The target is a nickel transport protein from Enterovibrio.

Target sequence: MKKTLTAVLVMLASSSAFAQAPTTELSVTTVRGGAFVQVTQDGEPISGYDVSTSINALGSKSTDENGFVYFSLSPQQTQRIDFFVIDEDGHKIKKTRTIERS

Starting minibinder sequence: SAELEAYYAALNPAQVLEALRHITTHEEAFLAFIAALRAIKEDPSVKEKIIAILEKKLPSVDDDMRSQLEFIIEYIRKYEPQ

Predicted starting complex, target first:
Amino acid sequence: MKKTLTAVLVMLASSSAFAQAPTTELSVTTVRGGAFVQVTQDGEPISGYDVSTSINALGSKSTDENGFVYFSLSPQQTQRIDFFVIDEDGHKIKKTRTIERS
Amino acid sequence: SAELEAYYAALNPAQVLEALRHITTHEEAFLAFIAALRAIKEDPSVKEKIIAILEKKLPSVDDDMRSQLEFIIEYIRKYEPQ
């Protein structure tokens, strides 16, 4: 399947450069007592991504086959909590939510 | 909890339909949602039944649970397995 034809040679190099920058996104939905997070790349759910929070004691959790993780959160005070992943390029993708006291 | 995770992970599509009727906590709603997605992948005909069960719960739950269930319903409506 390679550059069968002629023009493929140049397109191969261009394709590689262009395809190297997928957009990783976090979608955070808060509920009483928790939050669930989905990780997508170019709109597609990504399994096996470690999601972390600004609460170190919670550690990280890996996304499931639909790109989801769930965090049980019952803070004593309403506070802002960060949810983040590190993509393949080492970039931190972060979303912050206010989690109400429960 | 690991126990709830194992319980929902083992359900077949018919059992998912029954489990959806008995959701009481936000963790249960999340785990049932994930099980529902798997059930739709295994048996696409359950998709509309799942939506109907969840919509039927909307009037009887508190605002926080309703918001979660509305998110779940909207996600499932546009879910295309594979």

All structures and binding effects described here are computed predictions, not measurements.

## Round 1: E80Q

E80Q improves predicted binding over the starting design, and this variant becomes the current lead. Position 80 lies in a loop near the binder's C-terminus, where neither glutamate nor glutamine keeps a stable contact with the target. The mutation removes a negative charge, but the contacts do not explain the gain.

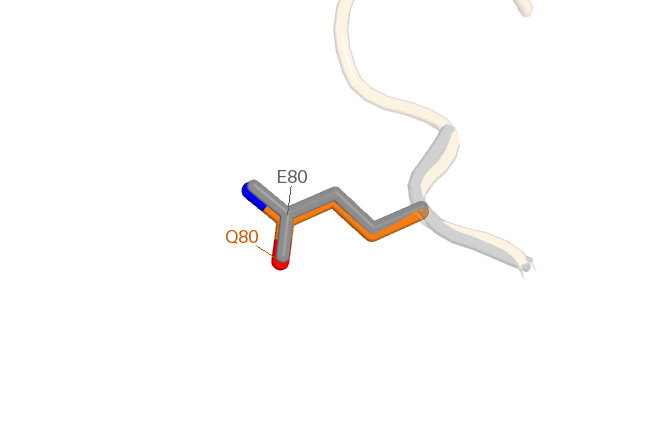
E80Q, with the old binder overlaid on the new pose and no target residue near enough to draw; close-ups show old side chains in gray, new ones in orange and target residues in blue. The close-ups each come from a single predicted structure, whose polar contacts are dashed; only those that persist from model to model count as bonds in the text.

## Round 2: Q68R

With Q68R, predicted binding is greatly reduced, and the current lead stands. Gln68, in binder helix 5, rests against target Val31 and Phe36, whereas the arginine variant cannot be placed reliably on the target. A longer, charged side chain probably fits poorly against these hydrophobic strand residues.

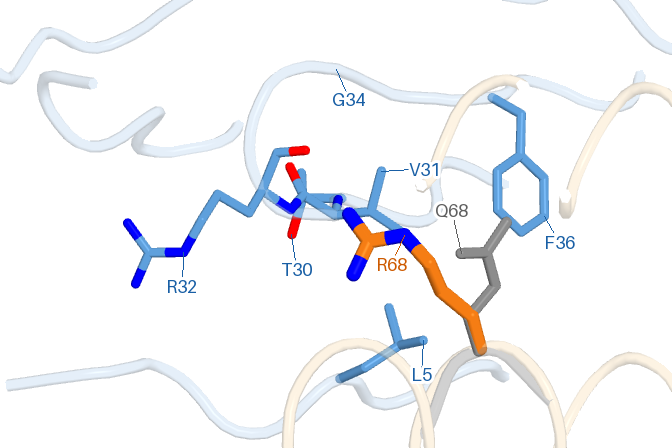
Q68R overlaid on the earlier pose, with target residues including Val31, Arg32 and Phe36.

## Round 3: S67L

S67L sharply reduces predicted binding and is not kept. At this position in binder helix 5, neither serine nor leucine makes a persistent target contact. Leucine adds bulk and removes a hydroxyl group, but no direct contact accounts for the loss.

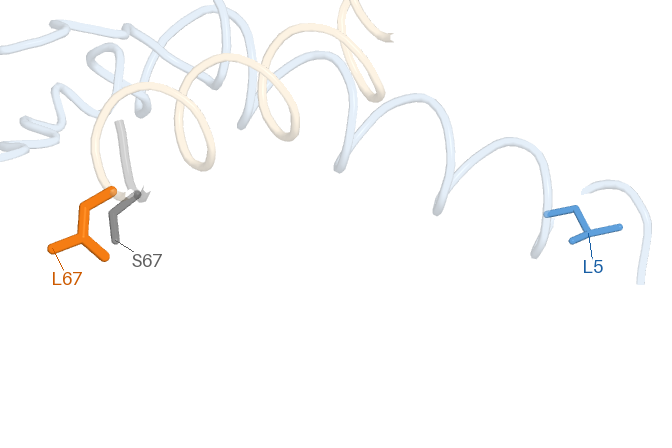
S67L, shown with target Leu5.

## Round 4: S67T

Predicted binding is also much reduced by S67T, so the binder retains Ser67. Threonine likewise forms no lasting contact with the target. Since it preserves a hydroxyl group, the two substitutions together suggest that serine's small size or unbranched shape matters.

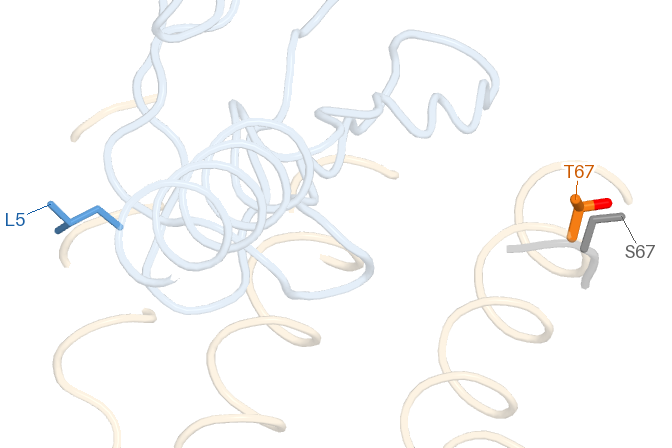
S67T, shown with target Leu5.

## Round 5: F30V and Y75E

Together, F30V and Y75E greatly reduce predicted binding, and both are dropped. In the current lead, Phe30 of helix 3 packs against target Phe36, Phe68 and Tyr70, while Tyr75 of helix 5 hydrogen-bonds to target Gln38 and touches target Phe68. The variant has no dependable binding pose. Valine offers less surface to the aromatic patch and glutamate brings a charge beside it, so either could be responsible.

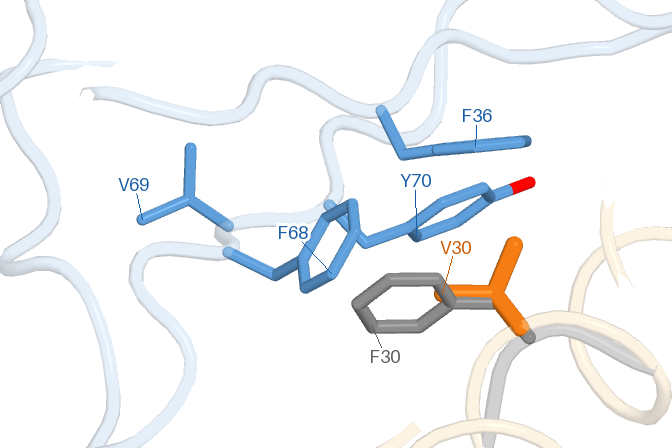
F30V overlaid on the earlier pose, with target Phe36, Phe68, Val69 and Tyr70.

## Round 6: F33Q and S67A

The pair F33Q and S67A leaves predicted binding strongly reduced and is not carried forward. Binder Phe33, in helix 3, lies against target Phe68, while binder Ser67 has no stable partner. After mutation, the binder's placement is uncertain. A polar amide may be a poor substitute for ring-to-ring packing, but its effect cannot be separated from that of the alanine.

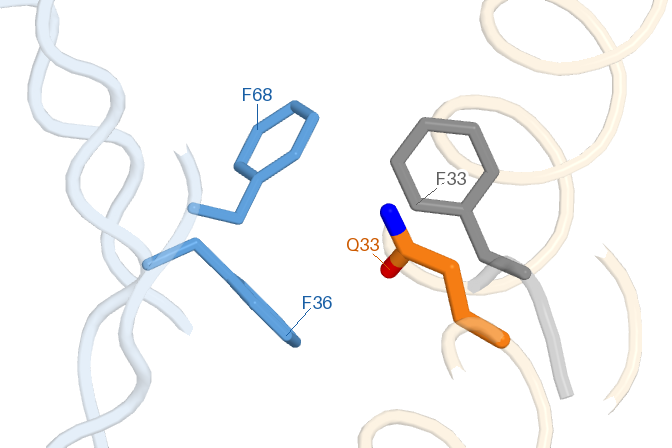
F33Q, shown with target Phe36 and Phe68.

## Round 7: H26W and F30T

Combining H26W with F30T reduces predicted binding by a wide margin, leaving the current lead in place. Both positions are in binder helix 3, where His26 meets target Val31 and Arg32, and Phe30 meets target Phe36, Phe68 and Tyr70. No reliable complex emerges for the variant. As in round 5, losing the Phe30 ring is a plausible cause, although the bulky tryptophan could also interfere.

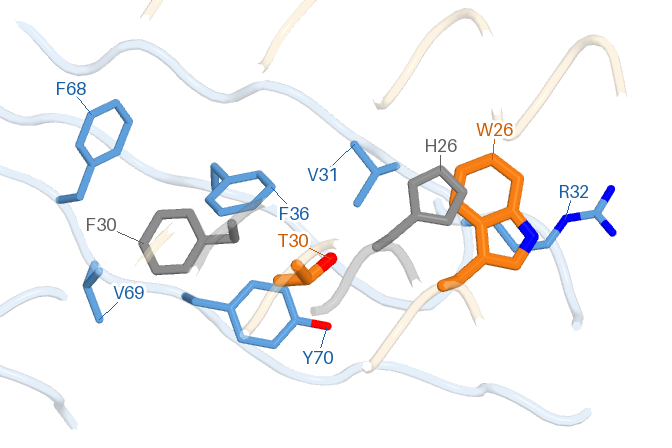
H26W and F30T, with target Val31, Arg32, Phe36, Phe68, Val69 and Tyr70.

## Round 8: S67V and F71M

Predicted binding is greatly reduced when S67V accompanies F71M, and neither is retained. In helix 5 of the current lead, Phe71 contacts target Phe36 and Ser67 has no consistent contact. The variant lacks a well-defined pose. Flexible methionine may not reproduce the packing of a flat ring, but the earlier losses at position 67 make valine a credible cause too.

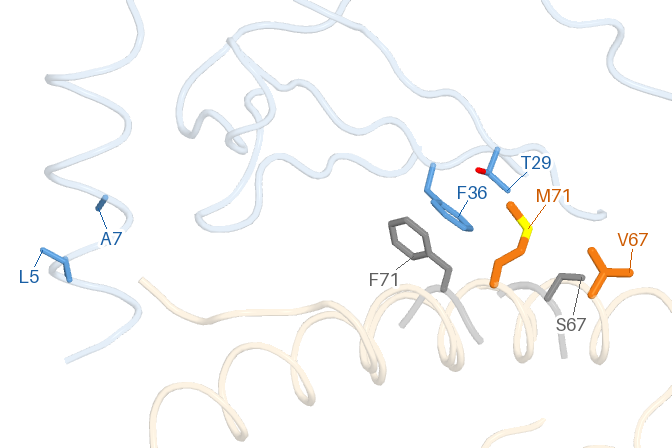
S67V and F71M, with target Leu5, Ala7, Thr29 and Phe36.

## Round 9: I34V

I34V greatly improves predicted binding and joins E80Q in the current lead. Ile34, in binder helix 3, sits against target Phe68. Valine, shorter by one carbon, instead meets target Asp64 and Glu65, and the binder shifts on the target.

In the new pose, binder Phe30 also reaches target Val69, binder Phe33 reaches target Phe36, and binder Arg38 forms a salt bridge with target Glu65. Meanwhile, binder His26 leaves target Val31 and Arg32, and binder Glu27 leaves target Tyr70. The smaller side chain may let helix 3 settle so that the added hydrophobic packing and charge pairing outweigh those losses.

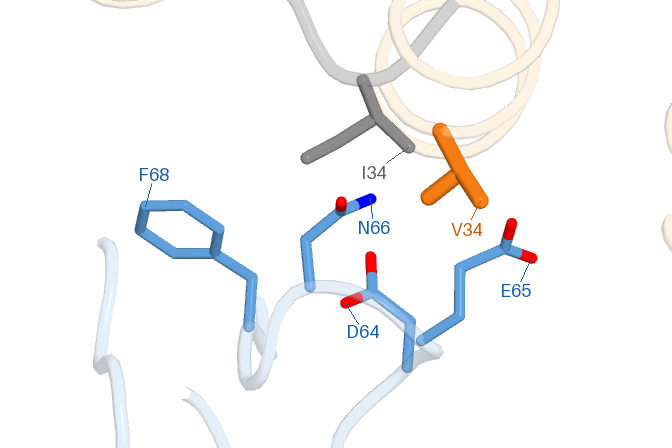
I34V, with target Asp64, Glu65, Asn66 and Phe68.

## Round 10: R38M

R38M is set aside because predicted binding is sharply reduced. Arg38, in binder helix 3, forms the salt bridge with target Glu65, whereas methionine only grazes target Glu65 and Asn66. Binder Val34 also loses its contact with that glutamate. A nonpolar side chain appears ill suited to this polar, acidic loop.

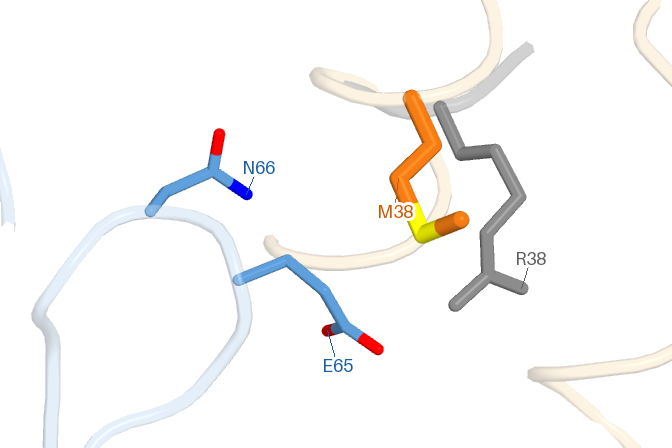
R38M, shown with target Glu65 and Asn66.

## Round 11: F30M

On its own, F30M greatly reduces predicted binding, so the binder keeps Phe30. Its ring spans target Phe36, Phe68, Val69 and Tyr70, and the methionine variant cannot be positioned with confidence. Unlike rounds 5 and 7, this round isolates position 30. Hydrophobicity alone seems insufficient here, and a broad, rigid ring probably fits the aromatic patch better.

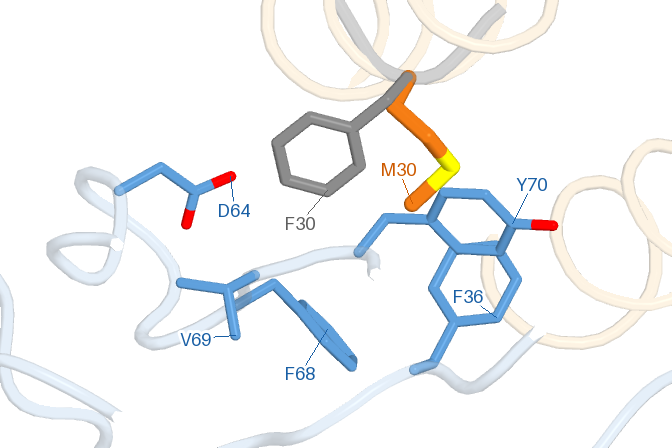
F30M overlaid on the earlier pose, with target Phe36, Asp64, Phe68, Val69 and Tyr70.

## Round 12: E5K and A32G

With E5K and A32G, predicted binding is improved, and both enter the current lead. Binder positions 5, in helix 1, and 32, in helix 3, make no sustained target contact before or after mutation. Elsewhere, binder Asp63 gains a salt bridge with target Arg32. The benefit is presumably indirect, perhaps through overall charge or helix flexibility, and cannot be assigned to either mutation alone.

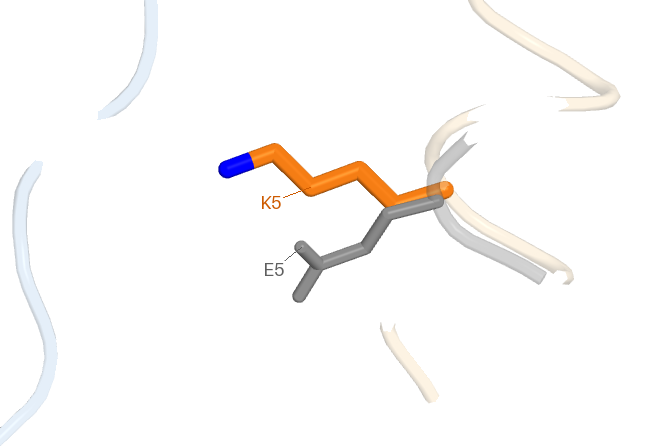
E5K, with no target residue near enough to draw.

## Round 13: F33L

Predicted binding is strongly reduced by F33L, which is not adopted. Binder Phe33 packs against target Phe36 and Phe68, while the leucine variant yields no trustworthy pose. Leucine is hydrophobic but lacks the ring's reach, and it may fit this patch poorly when the rest of helix 3 stays the same.

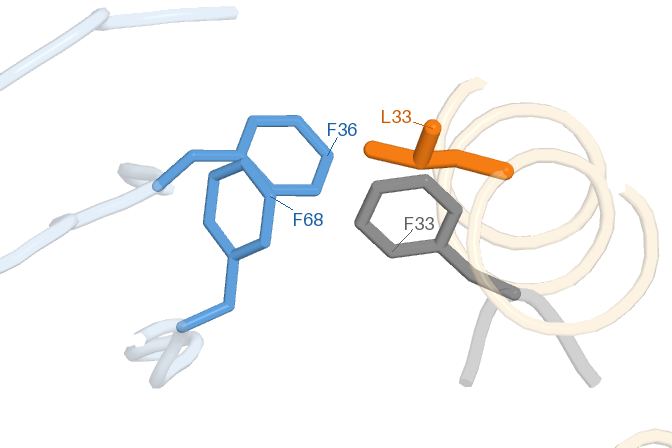
F33L, shown with target Phe36 and Phe68.

## Round 14: F33L and V34S

When F33L is paired with V34S, predicted binding is essentially unchanged, and the current lead stays. Binder Leu33 keeps the contact with target Phe68 but loses target Phe36. Binder Ser34 only brushes target Asp64, Glu65 and Asn66, where valine packs against the first two. Comparison with round 13 indicates that serine offsets the cost of leucine, possibly because a smaller neighbor gives the helix room to adjust. The need for a ring at position 33 therefore seems to depend on context.

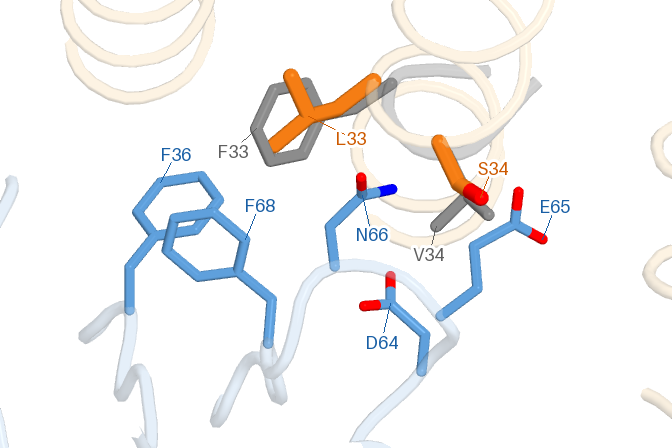
F33L and V34S, with target Phe36, Asp64, Glu65, Asn66 and Phe68.

## Round 15: V34G

V34G leaves predicted binding about the same and is not carried forward. The packing of binder Val34 against target Asp64 and Glu65 gives way to faint contact with target Asp64 and Asn66. Since removing the side chain has little effect, the gain in round 9 probably owes more to shedding isoleucine's bulk than to valine's own contacts.

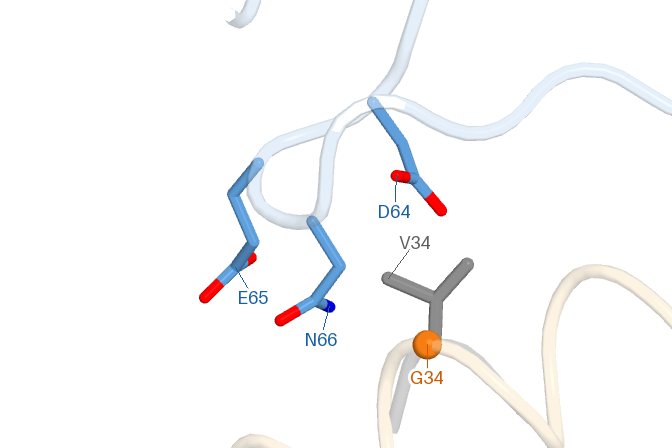
V34G, with target Asp64, Glu65 and Asn66.

## Round 16: L37F

L37F greatly reduces predicted binding, and Leu37 remains in binder helix 3. Both side chains rest against target Asn66, but the variant loses the salt bridge between binder Asp63 and target Arg32. The larger ring may disturb how the binder sits, although the local contact does not explain the size of the loss.

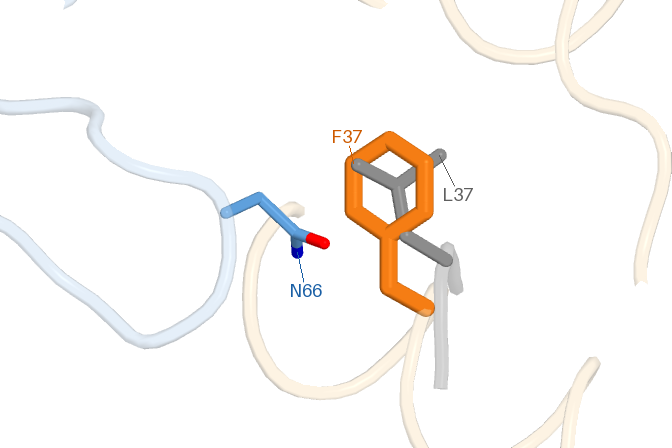
L37F, shown with target Asn66.

## Round 17: R38K

Predicted binding is effectively unchanged with R38K, and the current lead keeps arginine. Lysine makes only light contact with target Glu65 in place of the salt bridge, and the bridge from binder Asp63 to target Arg32 also disappears. Set against the methionine result, this suggests that a positive charge near the acidic loop matters more than a fixed ion pair.

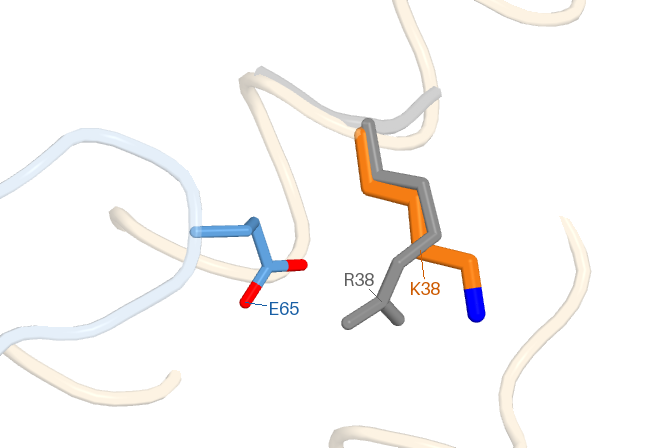
R38K, shown with target Glu65.

## Round 18: D63P

D63P leaves predicted binding at a similar level and does not displace the current lead. Asp63, at the start of binder helix 5, both packs against target Arg32 and forms a salt bridge with it. Proline, which is often tolerated at the start of a helix, preserves only the packing. As in round 17, this bridge appears dispensable, so it is unlikely by itself to explain round 12 or round 16.

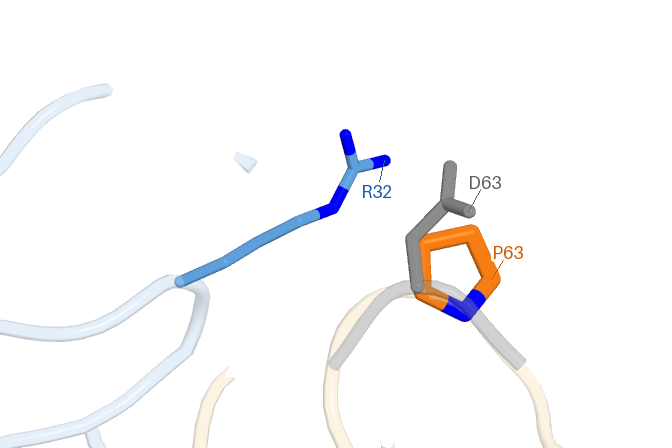
D63P, shown with target Arg32.

## The final design and what the target favors

The best design is the round 12 variant, which carries E5K, A32G, I34V and E80Q. Its predicted binding is greatly improved over the start, and its interface is modelled with confidence.

Final sequence: SAELKAYYAALNPAQVLEALRHITTHEEAFLGFVAALRAIKEDPSVKEKIIAILEKKLPSVDDDMRSQLEFIIEYIRKYQPQ

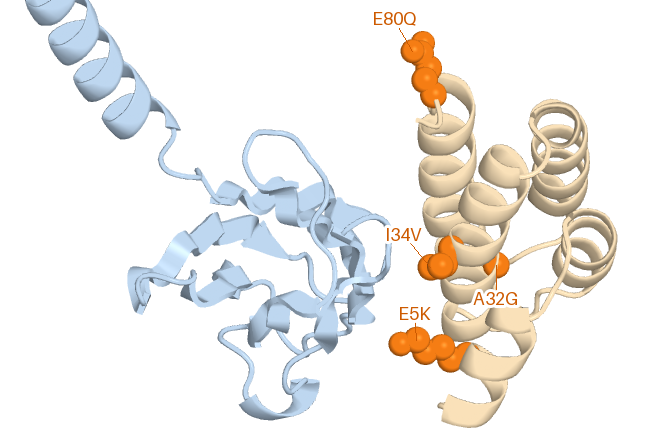
The final complex, with the target in pale blue, the binder in pale orange and the side chains that differ from the start as orange spheres.

The predictions favor a binder that covers the target's hydrophobic strands with aromatic side chains. Binder Phe30 is the clearest case, contacting target Phe36, Phe68, Val69 and Tyr70. Binder Phe33 adds packing against target Phe36 and Phe68, with leucine tolerated alongside Ser34 but not Val34. From helix 5, Phe71 covers target Thr29, Val31, Phe36 and Phe68, while Tyr75 touches target Phe68 and hydrogen-bonds to target Gln38, although neither binder position is varied alone. Binder Gln68 and Ile72 also border target Phe36.

Around this core, the predictions favor complementary charge and limited bulk. Binder position 38 suits arginine or lysine near target Glu65, position 34 accepts valine or something smaller, and position 37 prefers leucine to phenylalanine. Target Arg32 pairs with binder Asp63 and Asp64, though the charge at 63 appears optional. In the final model, binder Ser67 also hydrogen-bonds to the backbone of that arginine, a close approach that may explain why larger residues fare poorly there.

The changes to avoid, according to these predictions, are removing the ring at binder position 30, placing arginine at 68, making 38 nonpolar, and adding bulk at 34, 37 or 67.